# Antibody mutations at the surface of a BON domain-containing protein

The target is a BON domain-containing protein from Actinomycetes, possibly a single domain of it. The binder is an antibody Fv with a heavy chain (HC) and a light chain (LC).

Target sequence: MLDALPVTDIGKPYKLTLRADATRRAIAEALAPFNGVTVDAVIEDGTVVAIVTLMSEVDKTRVTATLSRYTVPFRLTFQGNS

Starting Fv: VH: QVQLVQSGAEVKKPGSSVKVSCKASGGTFSGNAISWVRQAPGQGLEWMGWIIPILGDTNYAQKFQGRVIITADESSNTAYMELNSLKSEDTAVYYCAKEPNNFEDDEIYYPVYYIAIWGQGTMVTVSS VL: DIVLTQTPLSLPVSLGDQASISCRSSQSLVAYLGINALHWYLQKPGQSPKLLIYKASNRYSGVPDRFSGSGSGTDFTLKISRVEAEDLGVYFCSQGLPDTPRTFGAGTKLELK

Computed backbone of the complex, before any changes:
Amino acid sequence: MLDALPVTDIGKPYKLTLRADATRRAIAEALAPFNGVTVDAVIEDGTVVAIVTLMSEVDKTRVTATLSRYTVPFRLTFQGNS
Amino acid sequence: QVQLVQSGAEVKKPGSSVKVSCKASGGTFSGNAISWVRQAPGQGLEWMGWIIPILGDTNYAQKFQGRVIITADESSNTAYMELNSLKSEDTAVYYCAKEPNNFEDDEIYYPVYYIAIWGQGTMVTVSS
Amino acid sequence: DIVLTQTPLSLPVSLGDQASISCRSSQSLVAYLGINALHWYLQKPGQSPKLLIYKASNRYSGVPDRFSGSGSGTDFTLKISRVEAEDLGVYFCSQGLPDTPRTFGAGTKLELK
């Protein structure tokens, strides 16, 4: 992971960006056993949301169950097309 | 439509154990958590814990930690709740319960938990 | 644990009355994305609970539109616009915030005068 971290006095957008990156890393680690899964994290309405991209529907149930352990909302998308 | 069918009523002596089963009928657990909730006669509802059957992960309420064992057999679509060292205050109806499908067409999961599908309940009576 | 306080504990009504039940939480039930993790159940005599309202204001499938839920944060209300005989029983609120044990209110018994 490579980041050029800005230092600001504003605080709120900076803190959410750090939380989004930490969320992305934690979810990616949790999903490491699954082939071809990619994880991103975005900020929606002041909340961090994980974006999880799967290669196929085959993994959906187990990925969803794995992520149900966490308190982060997430979207599932499928690689290749929306 | 999925229904949860529980094992029959049981009468137990103090100090013994009970194991209640909960079978999914008309479908599967679908990767959802299965909660166990009890209700003593004339009383409110008390959450005991849950299992995610496809993963085997469990979470127990503090009050029952060390006395309750929740298990599941994914291949038979059956979950189990075992309560050990029974006392008279454990006399209650025990429910298994399943979350509804919370996912939208856009596959969003919200970490907010509620129960839509309840088993019929299993009366467990603990008497000396 | 999050304490849910229901008022009243007993609500005598005549058929056709409007009924209102309050649930107050010891802390905010606002979850991610502004979702209120407060739910309402009805338990008829001899039956298991049934879901009426989830996420404060959403009616579950098959629930008549005379049932409505409202509120946010710590204060929530269930309303029945015209009570019917099939509505009699005990109403529970429940919370499902992440990372907390599930808890229930003590119940409100809706009964005939």

Numbering is sequential along each chain; binder residues are marked HC or LC, and unmarked residues belong to the target. The site centres on a helix (Lys60 to Arg69), a loop (Tyr70 to Pro73) and a strand (Phe74 to Leu76). Initially, CDR-H2 lies against the helix, CDR-H3 reaches along the strand, and the LC meets the loop.

All structures and outcomes here come from prediction, with nothing measured at the bench. Each mutant is compared with the parent sequence, the best design up to that point.

## HC Gly31 to Asp, HC Glu107 to Thr and LC Asp99 to Asn

This mutant ranks lower than the parent sequence and is set aside. In the parent, HC Gly31 grazes the helix, HC Glu107 skirts the strand and LC Asp99 rests on Thr71. The mutant cannot be placed reliably, so contacts offer no explanation.

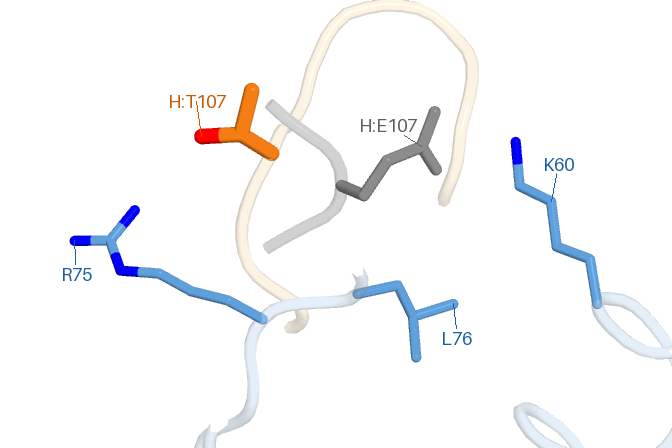
HC Glu107 to Thr near Lys60, Arg75 and Leu76, with the old side chain gray, the new one orange and target residues blue. Dashes in these pictures mark polar contacts in a single prediction; the text counts only contacts that most of the models share.

## HC Ile54 to Val and HC Phe103 to Met

Predicted affinity is essentially unchanged, and the parent stays. Valine gives up the packing of HC Ile54 against Arg62 but keeps the backbone hydrogen bond. Methionine loses the contacts of HC Phe103 with Thr64 and Phe74, while HC Tyr109 gains Leu76. Neither original side chain appears essential.

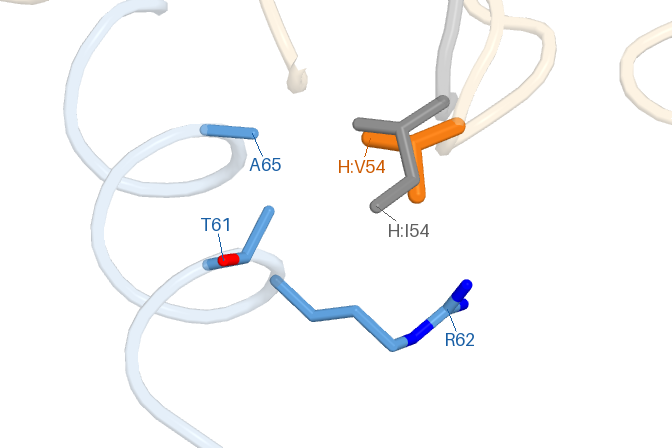
HC Ile54 to Val beside Thr61, Arg62 and Ala65.

## HC Tyr109 to Ser, HC Tyr113 to Asn and LC Tyr32 to Arg

The mutant ranks level with the parent and is not adopted. HC Ser109 preserves the backbone-to-backbone hydrogen bond with Phe74, which needs no aromatic ring. HC Asn113 loses the tyrosine's bond to the Ser68 backbone. LC Arg32 trades broad packing for a bond to the Thr71 backbone, still touching Pro73. New contacts from HC Tyr110 to Thr71 and Val72 may compensate.

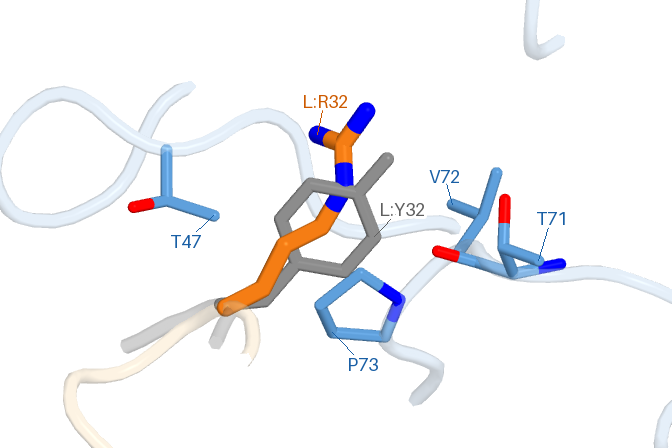
LC Tyr32 to Arg with Thr47, Thr71, Val72 and Pro73.

## LC Tyr32 to Gln, LC Leu33 to Phe and LC Asp99 to Glu

No change in affinity is expected, so the parent is retained. Like arginine, LC Gln32 bonds to the Thr71 backbone and stays against Pro73. The larger LC Phe33 reaches beyond Thr47 to Val49 and Pro73, and LC Glu99 remains on Thr71. The added hydrophobic contact brings no net benefit in this combination.

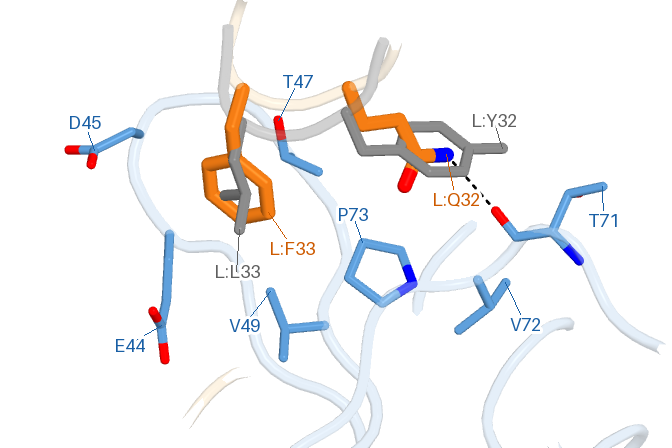
LC Tyr32 to Gln and LC Leu33 to Phe near Thr47, Val49, Thr71 and Pro73.

## HC Ser30 to Tyr, HC Ile52 to Val and HC Leu55 to Asp

This combination is predicted to bind worse and is discarded. In the parent, HC Leu55 lies against Ala65, while HC Ser30 and HC Ile52 only brush the helix. A carboxylate would plausibly suit the methyl group of Ala65 poorly, but the mutant has no dependable pose to confirm this.

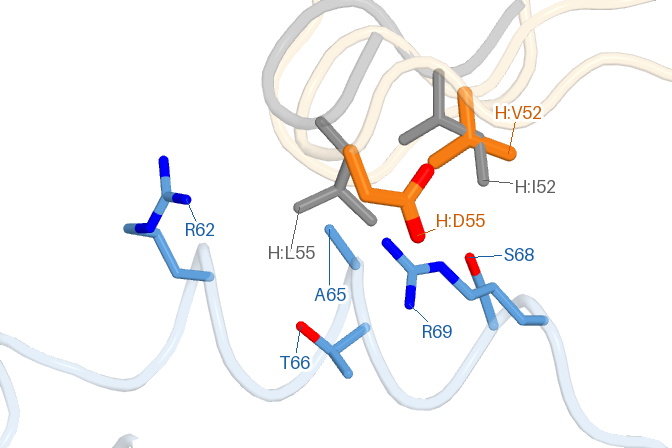
HC Leu55 to Asp and HC Ile52 to Val, superposed on the parent pose, near Arg62, Ala65 and Arg69.

## HC Ile52 to Ser and HC Tyr109 to Leu

The pair ranks worse, leaving the parent in place. HC Tyr109 normally lies against Ser68 and Phe74, and HC Ile52 near Ala65; the mutant's placement is uncertain. Since serine was tolerated at HC position 109, suspicion falls tentatively on the loss of hydrophobic bulk at HC position 52.

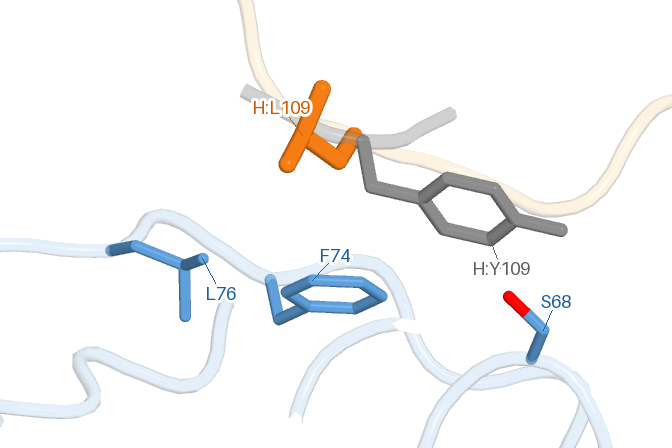
HC Tyr109 to Leu beside Ser68, Phe74 and Leu76.

## HC Glu107 to Asp and HC Pro111 to His

The ranking hardly moves, and neither mutation is kept. HC Asp107 remains peripheral. Where HC Pro111 covered Thr71 to Pro73, histidine bonds to the Leu67 backbone and meets Ser68 and Phe74. HC Phe103 loses Thr64 and Phe74, so gains and losses may cancel.

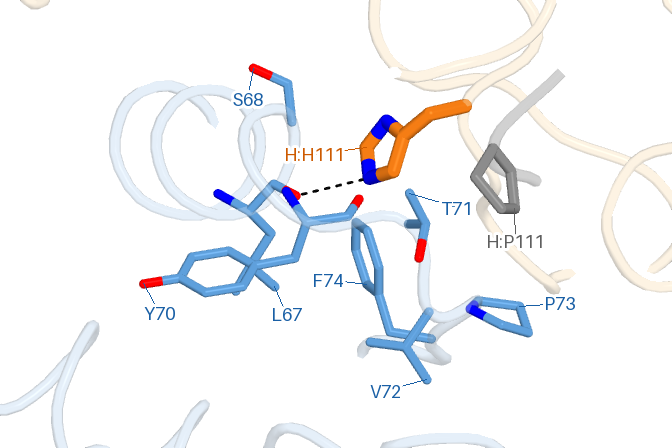
HC Pro111 to His along the target segment from Leu67 to Phe74.

## HC Asp57 to Ser and HC Phe103 to Trp

This mutant is predicted to bind about as well as the parent, which stays. Serine removes the salt bridge from HC Asp57 to Arg69, and tryptophan keeps Thr64 but loses Phe74. That salt bridge seems dispensable in this setting.

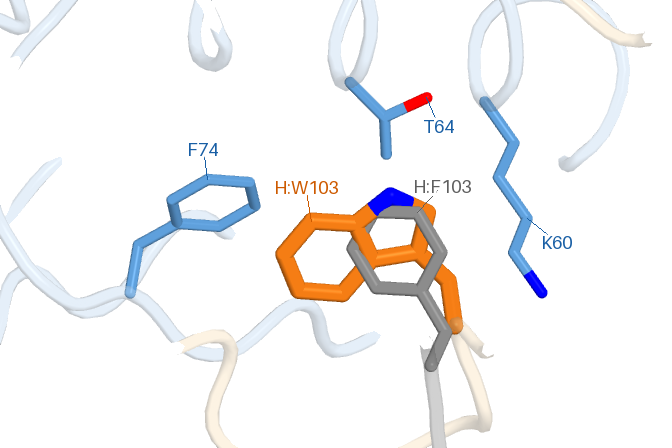
HC Phe103 to Trp near Lys60, Thr64 and Phe74.

## HC Asn101 to Asp, HC Asn102 to Leu and LC Leu33 to Asp

The mutant ranks higher and becomes the parent sequence. Neither HC position touches the target consistently, before or after. LC Asp33 only skims Asp45 and Thr47, where leucine made firm contact with Thr47, and LC Tyr32 also leaves Thr47. These contacts do not explain the gain; an effect on CDR-H3 conformation is possible.

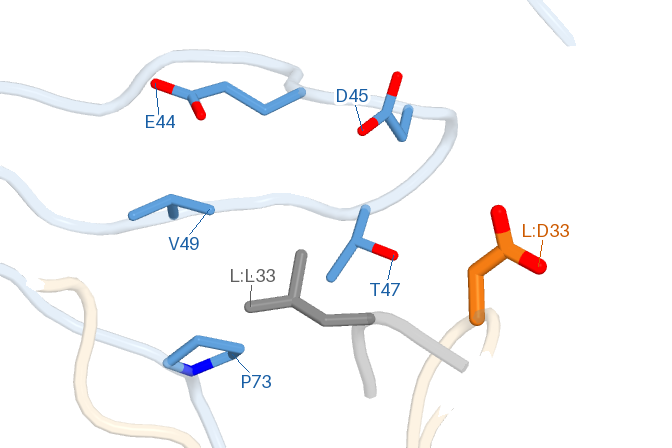
LC Leu33 to Asp near Glu44, Asp45, Thr47 and Val49.

## LC Val30 to Gln and LC Asp99 to Asn

These mutations are expected to enhance affinity, and both pass into the parent sequence. LC position 30 makes no lasting contact in either form. LC Asp99 lay against Met1 and Thr71, whereas asparagine only approaches Arg69 and Thr71. Removing a charge beside the loop may help, but the same mutation appeared in a lower-ranking mutant, and its contribution is unresolved.

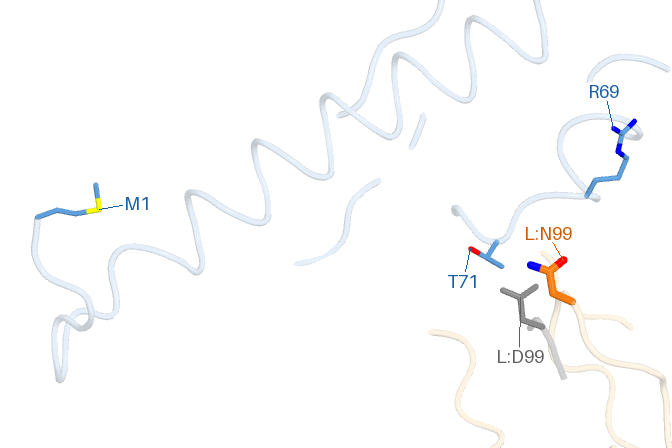
LC Asp99 to Asn with Met1, Arg69 and Thr71.

## HC Asp57 to Tyr and LC Tyr32 to His

Predicted affinity is much lower, and the mutant is dropped. HC Tyr57 replaces the Arg69 salt bridge with simple packing. LC His32 keeps Pro73 but loses the tyrosine's packing and backbone hydrogen bond at Thr71. Serine was tolerated at HC position 57, so the added bulk there or the lost hold on Thr71 may matter more than charge alone.

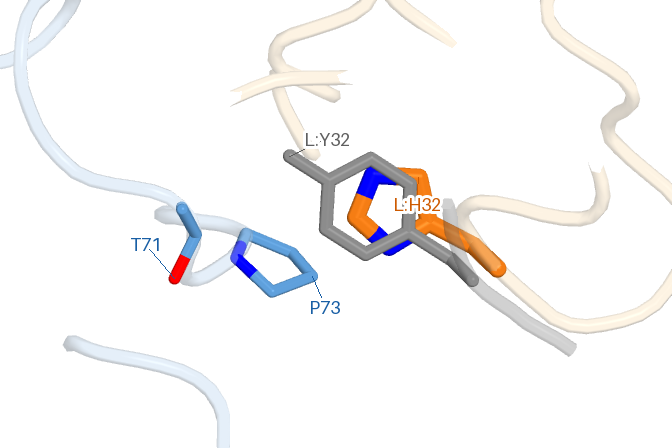
LC Tyr32 to His beside Thr71 and Pro73.

## HC Ile52 to Val, HC Ile54 to Asp and HC Pro111 to Ile

This mutant ranks far lower and is not pursued. In the parent, HC Ile52 meets Arg69, HC Ile54 covers Thr61 and Arg62, and HC Pro111 touches Val72. No trustworthy pose emerges for the mutant. Weakening the hydrophobic face of CDR-H2 is one possible cause, and altering the CDR-H3 backbone by removing proline is another.

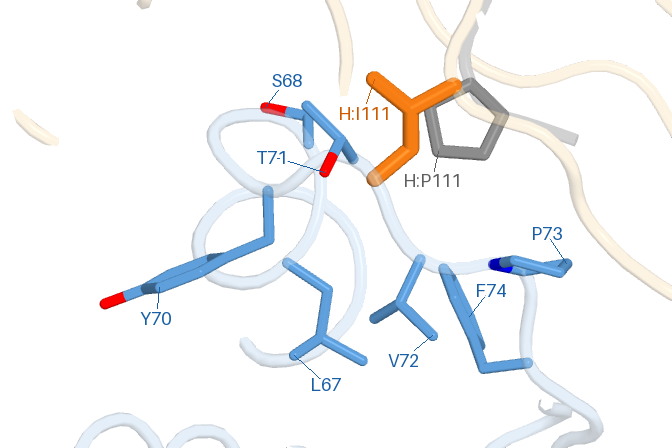
HC Pro111 to Ile near Ser68, Val72, Pro73 and Phe74.

## HC Ile52 to Arg, HC Asp57 to Gly and HC Phe103 to Asp

The mutant is predicted to bind worse, so the parent stands. HC Arg52 adds hydrogen bonds to Ser68, and salt bridges form from HC Asp103 to Lys60 and from HC Glu74 to Arg62. However, HC Gly57 loses the bridge to Arg69, which now has another arginine against it. That unbalanced positive charge may outweigh the new polar contacts.

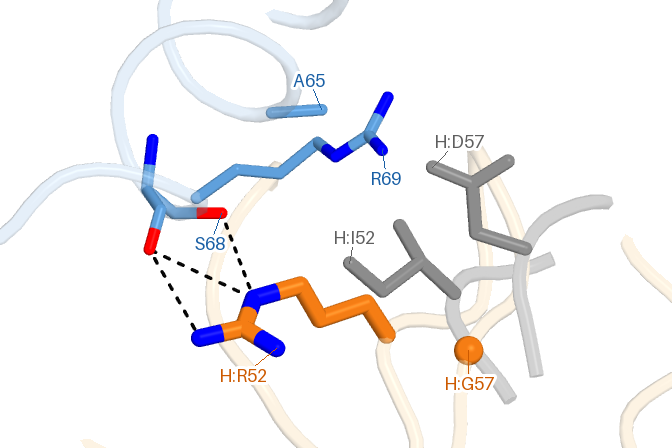
HC Ile52 to Arg and HC Asp57 to Gly with Ala65, Ser68 and Arg69.

## HC Ile34 to Val, HC Glu107 to Asp and HC Tyr113 to Val

Predicted affinity is much higher, and this mutant becomes the parent sequence. HC Val34 stays off the target and HC Asp107 remains peripheral, while HC Val113 gives up the tyrosine's bond to the Ser68 backbone. Arg69 switches its salt bridge from HC Asp57 to HC Glu99, and HC Leu55 gains Arg62 and Thr66, though LC Tyr32 loses its bond to Thr71. The smaller HC Val113 may let Arg69 reach its new partner, but the three mutations cannot be separated.

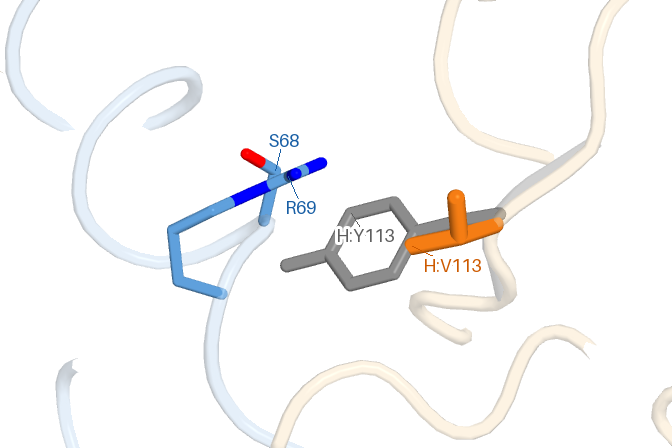
HC Tyr113 to Val near Ser68 and Arg69, with the earlier binder superposed on the mutant pose.

## HC Tyr109 to Ile, LC Tyr32 to Met and LC Leu97 to Ser

The mutant ranks far worse and is set aside. HC Ile109 retains the tyrosine's contacts with Phe74 and Leu76, and LC Ser97 loses only a marginal contact with Thr71. LC Met32, however, abandons Thr71 to Pro73 for Arg19. HC Leu102, which in the parent now reaches Ser68 and Phe74, loses both. Displacement from the loop and strand probably contributes.

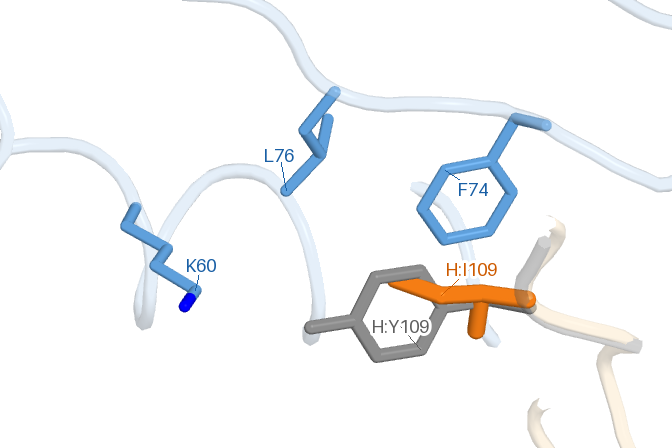
HC Tyr109 to Ile with Lys60, Phe74 and Leu76.

## HC Ala33 to Thr, HC Tyr110 to His and LC Asn99 to Thr

These mutations are expected to reduce affinity sharply and are not carried forward. LC Thr99 loses the hydrogen bond that asparagine now makes to Thr71, the smaller HC His110 withdraws from Pro73, and HC Thr33 loses a faint contact with Arg69. HC Ile52 and HC Leu55 also shed helix contacts, suggesting a shift that new packing by HC Ile108 and HC Pro111 cannot offset.

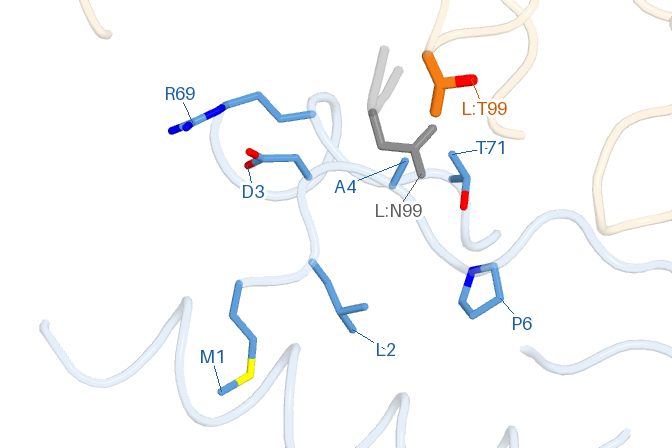
LC Asn99 to Thr near Met1 to Ala4, Arg69 and Thr71.

## HC Gly31 to Trp, HC Leu102 to Asn and LC Pro98 to Asp

The mutant ranks much lower, and the parent is retained. There, HC Leu102 covers Thr64, Ser68 and Phe74, LC Pro98 lies against Arg69 to Thr71, and HC Gly31 sits close to the helix. The mutant cannot be positioned with confidence. Making two nonpolar contacts polar could be costly, as could crowding by tryptophan.

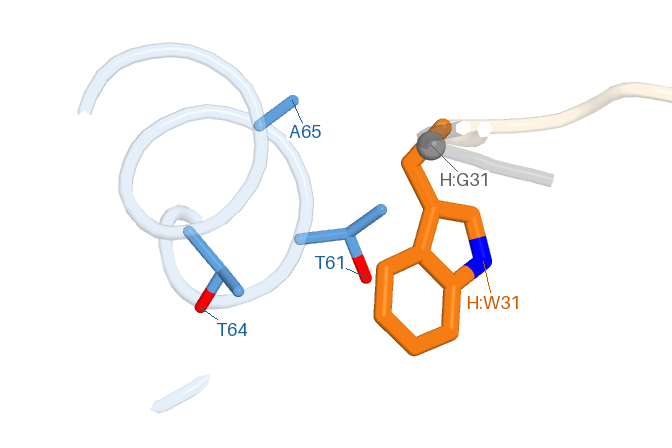
HC Gly31 to Trp, superposed on the parent pose, near Thr61, Thr64 and Ala65.

## The final design and what the target favors

The best design overall carries HC Val34, HC Asp101, HC Leu102, HC Asp107, HC Val113, LC Gln30, LC Asp33 and LC Asn99. It ranks far higher than the starting Fv, and its interface is predicted with confidence.

Final Fv: VH: QVQLVQSGAEVKKPGSSVKVSCKASGGTFSGNAVSWVRQAPGQGLEWMGWIIPILGDTNYAQKFQGRVIITADESSNTAYMELNSLKSEDTAVYYCAKEPDLFEDDDIYYPVVYIAIWGQGTMVTVSS VL: DIVLTQTPLSLPVSLGDQASISCRSSQSLQAYDGINALHWYLQKPGQSPKLLIYKASNRYSGVPDRFSGSGSGTDFTLKISRVEAEDLGVYFCSQGLPNTPRTFGAGTKLELK

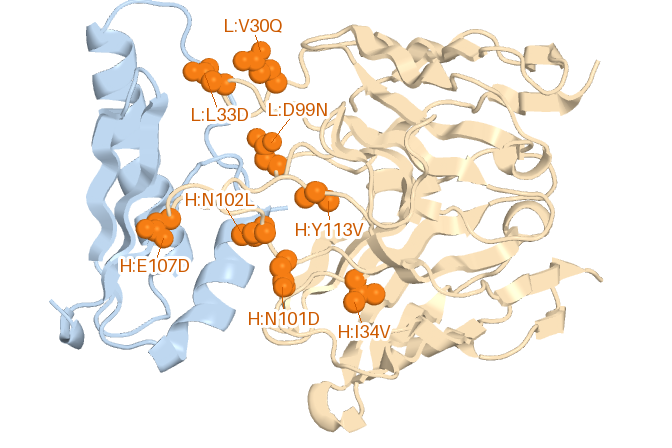
The whole final complex, with the target pale blue, the binder pale orange and side chains that differ from the start as orange spheres.

Along the helix, the predictions favor aliphatic side chains at HC Ile52, HC Ile54 and HC Leu55, covering Thr61, Arg62, Ala65 and Thr66. Arg69 is best served by an acidic partner, HC Glu99, with packing from HC Trp50 and a small residue at HC position 113.

At the strand, they favor a backbone hydrogen bond from HC position 109 to Phe74, surrounded by the nonpolar HC Leu102, HC Ile108 and HC Pro111. The loop suits rings, with HC Tyr110 and LC Tyr32 against Pro73 and LC Pro98 against Tyr70, together with an amide, LC Asn99, bonding to Thr71.

Because every mutant combines mutations, the cautions are inferences. The predictions argue against replacing HC Ile52, putting charge on the hydrophobic face of CDR-H2, enlarging HC Gly31, or giving LC position 32 a side chain that lets go of Thr71. Extra polar contacts alone do not ensure higher predicted affinity.